User: Which surface does this nanobody cover on its target, a cupin type-2 domain-containing protein from an unclassified Pseudogymnoascus?

Target: MASALKKVAPGPREEVTPIFQYELKNCPGMTIVGARVDYPAGGFTPPHRHGGAQVVAMVTEGGILSGMNDNPPELYSEGQSFVEMPGCHHTVGQNNSQTEKAKAIVIYVVQTEVVKSGFHNLMVLDEGWE

Starting nanobody: QVQLQESGGGLVQAGGSLRLSCAASGSTLRFFSMGWYRQAPGKQRELVAVIIGGNINYADSVKGRFTISRDNAKNTVYLQMDSLRPEDTAVYYCNAVSSRSIWDDYWGQGTQVTVSS

Expert: It covers a strand running from target E15 to Y22 and a neighbouring stretch of helix and loop from K116 to M123. The structures and outcomes here all come from computation, so each verdict reflects a predicted interface and no measured affinity. Numbering is sequential along each chain, not by an antibody scheme.

In the binder's CDR3, the backbone of residues 100 to 102 hydrogen-bonds to that of target V16, while I102 and W103 lie against nonpolar target side chains. In CDR2, I52 rests on target P18, I19 and F20. Framework D60 forms a salt bridge with target K25.

User: What happens with N57→I + S99→G + S101→R?

Expert: This variant greatly underperforms the start in silico. Originally, binder N57 contacts target Y22, while S99 and S101 make backbone hydrogen bonds with target T17 and V16. The variant has no reliable predicted placement, and the three effects cannot be separated.

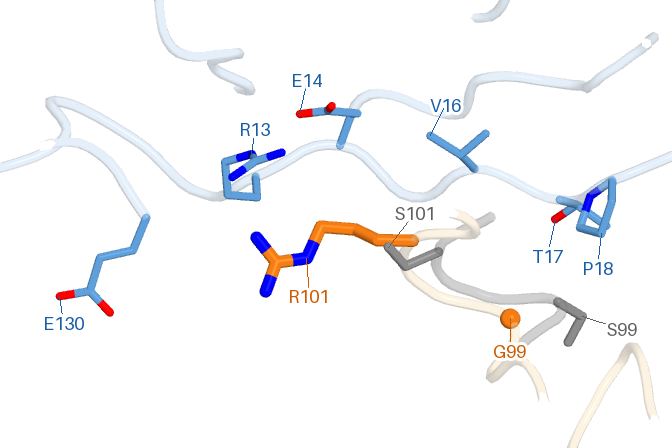
S101→R and S99→G near target V16, T17 and P18, with old side chains gray, new ones orange and target residues blue. Each close-up shows one of several predicted models, with close polar atoms joined by dashes; some don't hold up in repeat predictions, and the text doesn't count them.

User: What about I102→M?

Expert: Predicted affinity increases, making this the current lead. Methionine keeps the backbone bond to target V16 and the packing against V16, P18 and F119, and also reaches target A35. Its longer, flexible side chain probably fills this nonpolar pocket better than branched isoleucine.

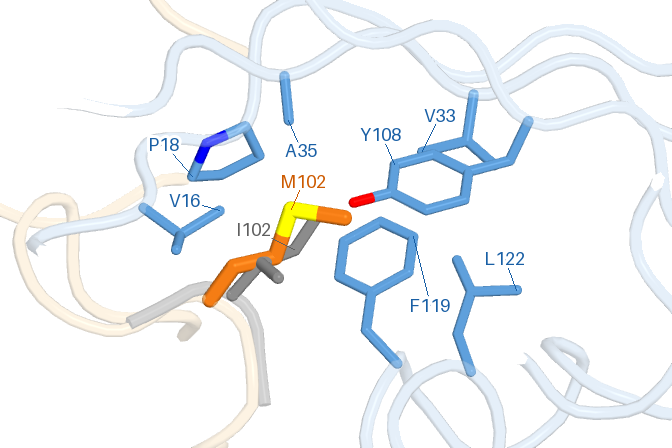
I102→M among target V16, P18, A35 and F119.

User: And adding S99→V?

Expert: The modelled interface improves, and V99 joins M102 in the current lead. Both serine and valine make the backbone hydrogen bond to target T17, so the contacts do not explain the gain. Valine's preference for an extended backbone may help beside the target strand.

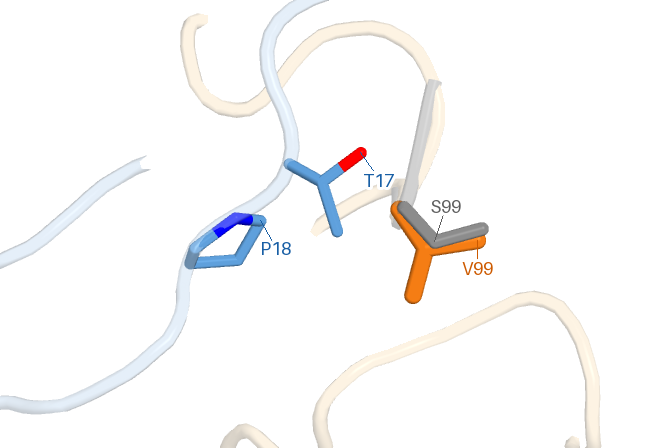
S99→V beside target T17 and P18.

User: How does V99→I + W103→F + D104→L fare?

Expert: Predicted affinity is about the same, so the lead stays. I99 keeps the bond to target T17, and F103 covers target V16, F119, L122 and M123 as tryptophan does. Neither residue at binder position 104 makes steady contact. Binder M102 picks up target Y108, with no net benefit.

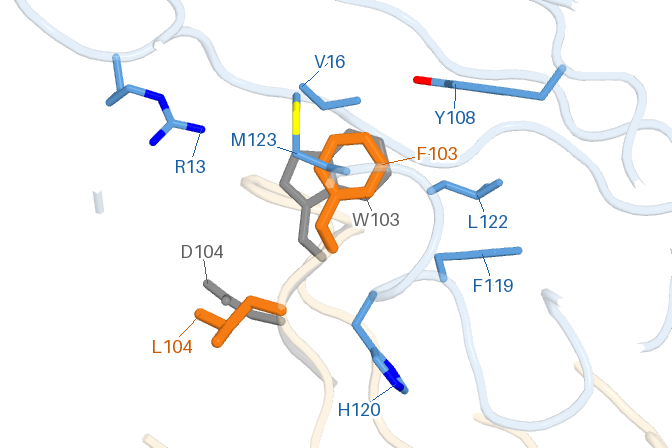
W103→F and D104→L with target V16, F119, L122 and M123.

User: What does I52→F do?

Expert: The variant is predicted to bind more weakly. Phenylalanine retains isoleucine's contacts with target P18, I19 and F20 and adds F119. Binder N55 also gains a hydrogen bond to the target I19 backbone, and W103 reaches target Y108. These gains do not explain the loss, though the rigid ring may fit less comfortably.

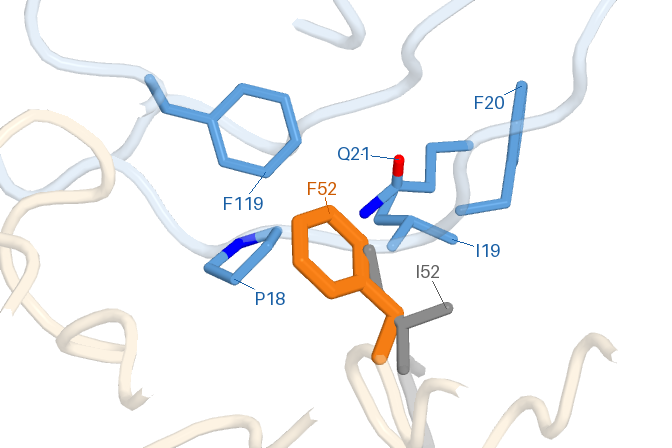
I52→F beside target P18, I19, F20 and F119.

User: And G53→D + V97→Y + D105→Y?

Expert: The modelled interface deteriorates sharply. In the lead, V97 sits against target F119, G53 grazes target P18 and I19, and D105 only brushes target S117 to H120. No dependable arrangement emerges for the variant. Tyrosine at 97 could crowd target F119, but that substitution is not isolated.

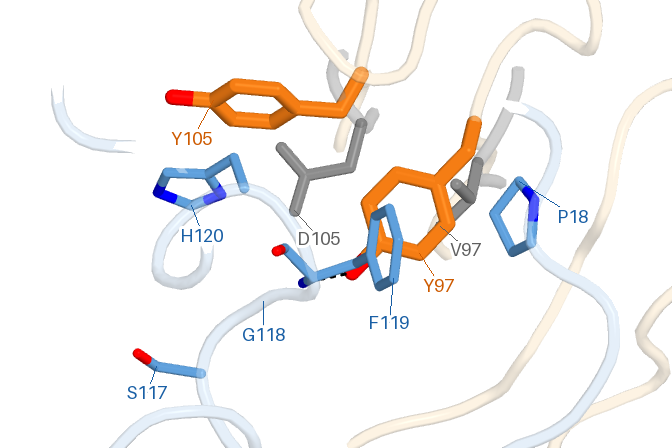
D105→Y and V97→Y near target S117, F119 and H120.

User: What comes of I52→E + N57→W + V97→I?

Expert: Predicted affinity decreases steeply, and the new contacts are too uncertain to describe. The lead has I52 on target P18 to F20, N57 on target Q21 and Y22, and V97 on target F119. Burying glutamate's charge against a nonpolar patch is one plausible cost among the three changes.

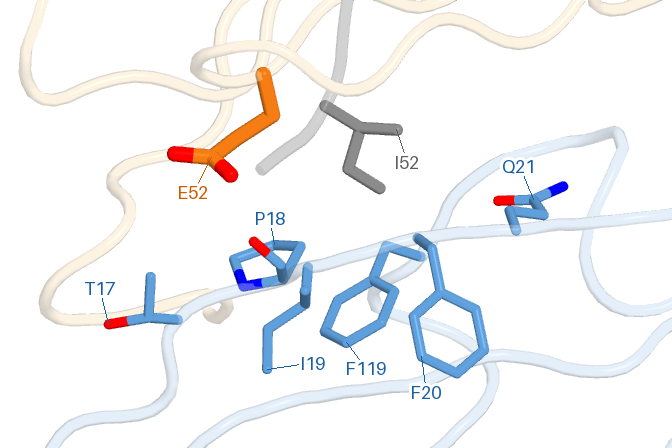
I52→E facing target P18, I19 and F20.

User: Does R100→Y change anything?

Expert: It performs about level with the current lead in silico and is not kept. Tyrosine loses arginine's packing against target E15 but preserves the backbone bond with target V16. This suggests the main chain matters more here than the side chain.

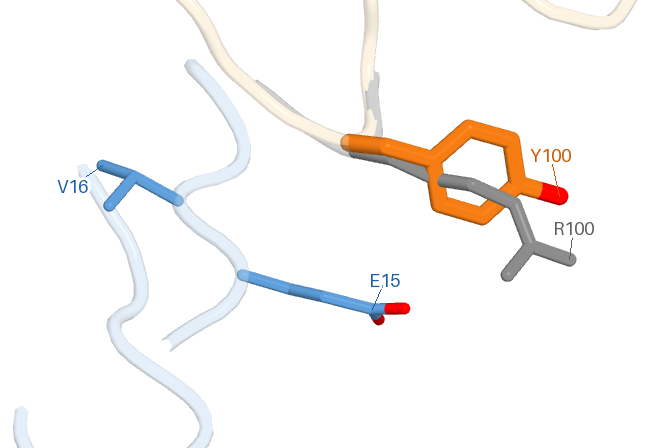
R100→Y next to target E15 and V16.

User: How about I52→F + S98→I + V99→S?

Expert: This combination is predicted to destabilize the complex severely. In the lead, I52 covers target P18 to F20, S98 skims target V16 and P18, and V99 bonds to target T17. The variant cannot be placed with confidence. It repeats the unfavorable F52 and undoes the favorable V99, both of which may contribute, while the effect of I98 is unknown.

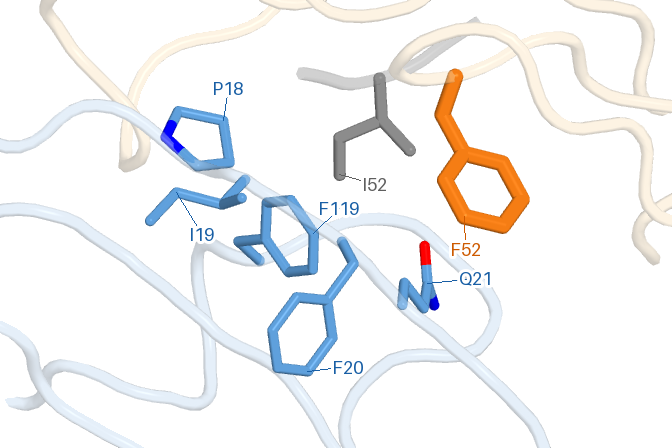
I52→F with target P18, I19, F20 and Q21.

User: What is the result of G53→K?

Expert: It underperforms in silico. Glycine lies lightly against target P18 and I19, whereas lysine brings a positive charge close to target R36. Repulsion between the two is a likely cause.

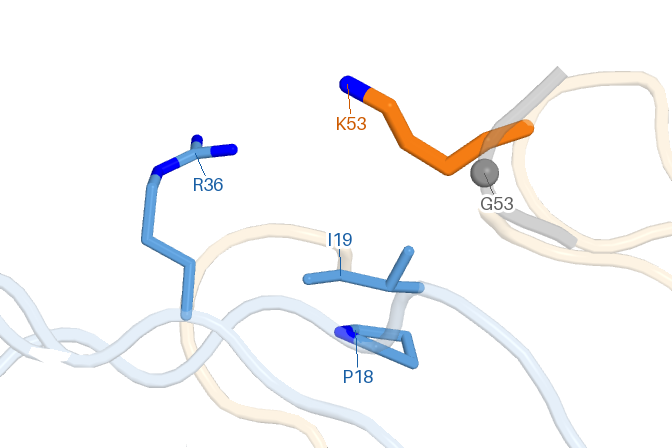
G53→K near target P18, I19 and R36.

User: And G53→E + N55→Y + S98→N?

Expert: The variant is predicted to bind far more weakly, with no trustworthy binding geometry. In the lead, binder G53 and S98 only graze the target strand and N55 has no steady partner, so the old contacts offer little explanation. Glutamate might seem to suit target R36, but this combination cannot test that idea.

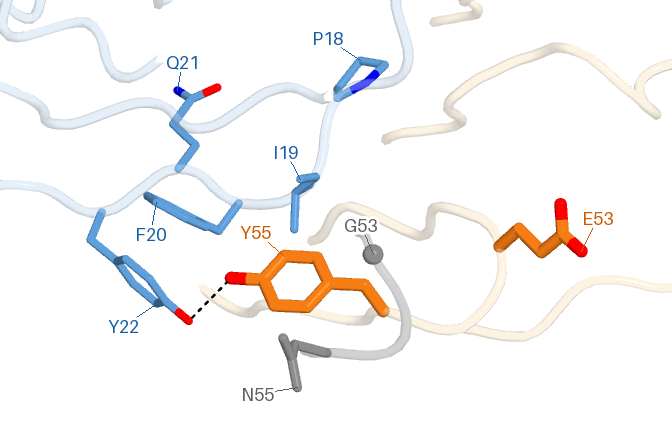
N55→Y and G53→E along target P18 to Y22.

User: What about G53→N alone?

Expert: Predicted affinity holds roughly steady, and the lead keeps glycine. Asparagine turns a glancing contact with target I19 into packing, and binder Q44 gains a hydrogen bond to target E113. There seems to be room for a modest neutral side chain, but no reward.

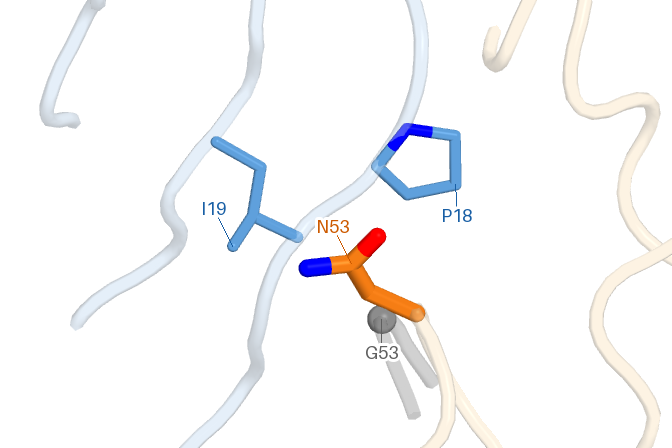
G53→N beside target P18 and I19.

User: How does S33→N + V99→L + W103→F compare?

Expert: The modelled interface deteriorates. Binder residue 33 still only brushes target P18, and F103 keeps tryptophan's partners. L99 retains its backbone bond and adds packing on target T17 and P18, while M102 gains target Y108. No lost contact accounts for the decline, and no single substitution can be blamed.

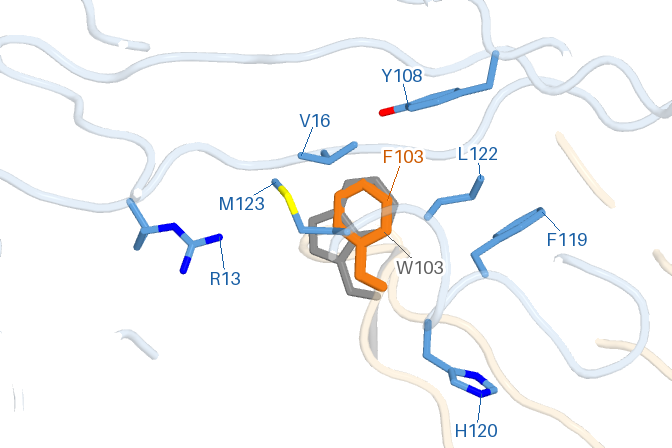
W103→F among target V16, Y108, F119, L122 and M123.

User: What does N55→Y do by itself?

Expert: Predicted affinity decreases greatly, and the nanobody's position on the target becomes uncertain. Binder N55 has no lasting target contact, so the cause is unclear. The CDR2 turn may depend on asparagine or lack room for a ring. This substitution could be enough to explain the earlier triple containing it.

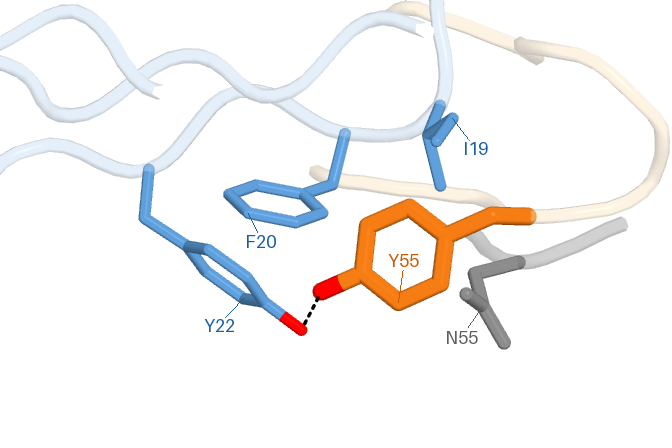
N55→Y near target I19, F20 and Y22.

User: And S101→L + M102→L + W103→F?

Expert: This variant underperforms by a wide margin in silico. In the lead, S101 and M102 bond to the target V16 backbone, while M102 and W103 cover the nonpolar patch around target F119. No convincing complex is predicted after the change. Leucine may lack methionine's reach toward target A35, but the other substitutions could also matter.

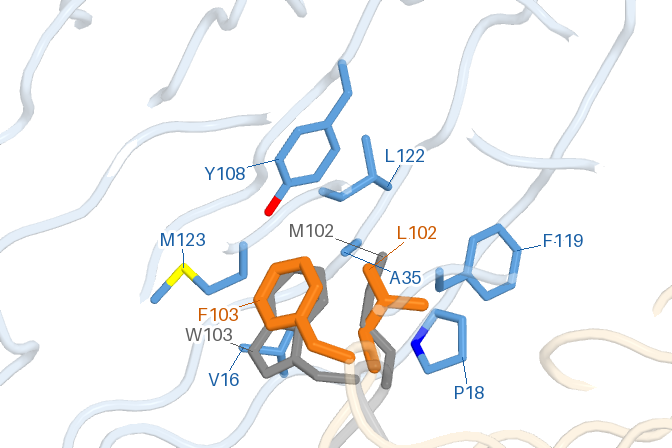
M102→L and W103→F with target V16, A35, F119 and M123.

User: What happens with L29→I + V99→I + S101→N?

Expert: The variant is predicted to bind more tightly and becomes the current lead. Binder residue 29 has no steady target contact before or after, and I99 and N101 keep the backbone bonds to target T17 and V16. Binder W103 gains packing against target Y108, perhaps through a small shift of CDR3. The credit belongs to the three together.

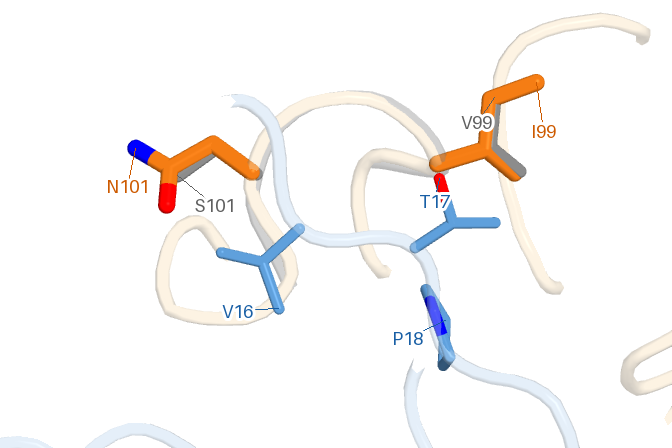
V99→I and S101→N along target V16, T17 and P18.

User: How does G53→A do on that lead?

Expert: The modelled interface is about as good as before, so glycine stays. Alanine's methyl group rests on target I19, which glycine only skims. As with asparagine, the added contact brings no clear advantage.

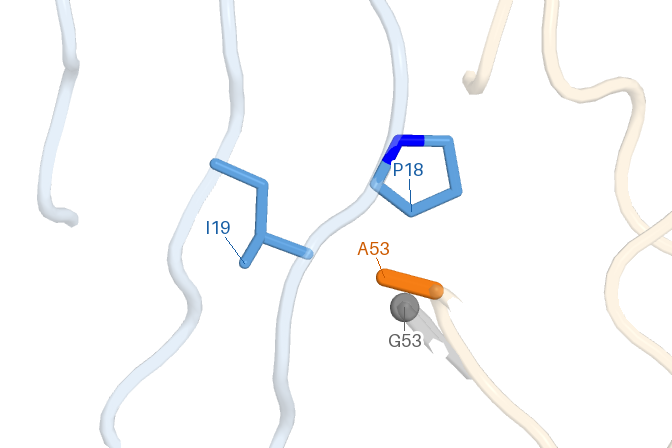
G53→A next to target P18 and I19.

User: And G53→A + W103→F + D104→L?

Expert: Predicted affinity is essentially unchanged, and the lead stands. A53 again meets target I19, and L104, like aspartate, finds no steady partner. F103 keeps target V16, F119, L122 and M123 but loses Y108. Binder M102 picks up that contact, possibly compensating for the smaller ring.

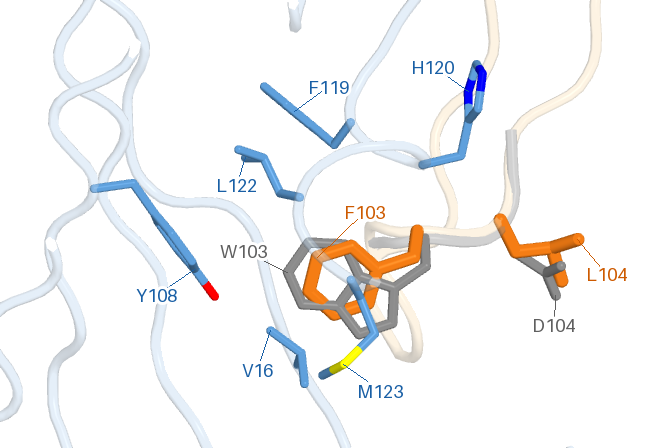
W103→F and D104→L near target Y108, F119, L122 and M123.

User: Which design comes out best overall?

Expert: The one carrying L29→I + S99→I + S101→N + I102→M. It far outperforms the start in silico, and its interface is predicted with confidence.

Final nanobody: QVQLQESGGGLVQAGGSLRLSCAASGSTIRFFSMGWYRQAPGKQRELVAVIIGGNINYADSVKGRFTISRDNAKNTVYLQMDSLRPEDTAVYYCNAVSIRNMWDDYWGQGTQVTVSS

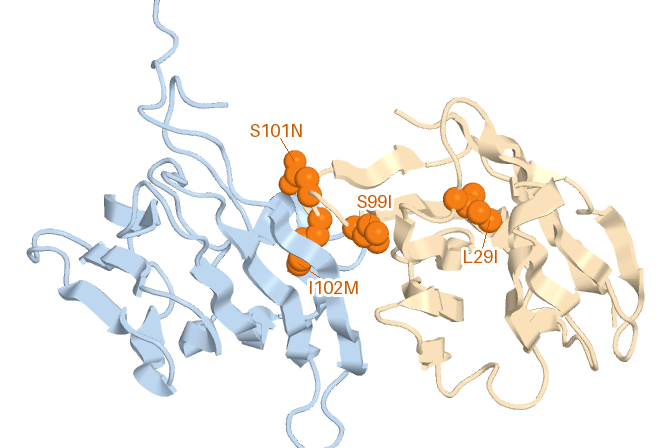
The whole final complex, with the target pale blue, the binder pale orange and side chains that differ from the start as orange spheres.

User: What does this target want from a binder?

Expert: The predictions favor a CDR3 whose backbone, from 99 to 102, hydrogen-bonds along target V16 and T17, with nonpolar side chains covering the adjacent patch. Methionine suits binder position 102, where it reaches target A35. Position 99 does best with beta-branched valine or isoleucine. At 103, an aromatic ring covers target V16, F119, L122 and M123. The best design has tryptophan there, though phenylalanine is tolerated in some combinations. Binder R100 pairs with target E15 but can give way to tyrosine, and 101 accommodates small polar serine or asparagine.

Around this core, the best model keeps aliphatic I52 on target P18 to F20, compact V97 on target F119, polar N57 on target Q21 and Y22, and acidic D60 opposite target K25. Of these four, only I52 is probed alone. Binder position 53 accepts glycine, alanine or asparagine.

The predictions disfavor phenylalanine at binder position 52, lysine at 53 near target R36, and especially tyrosine at 55. Acidic residues at 52 or 53 and larger ones at 97 or 98 appear only in poorly faring combinations, so the case against them is weaker. Extra contacts alone do not reliably raise predicted affinity.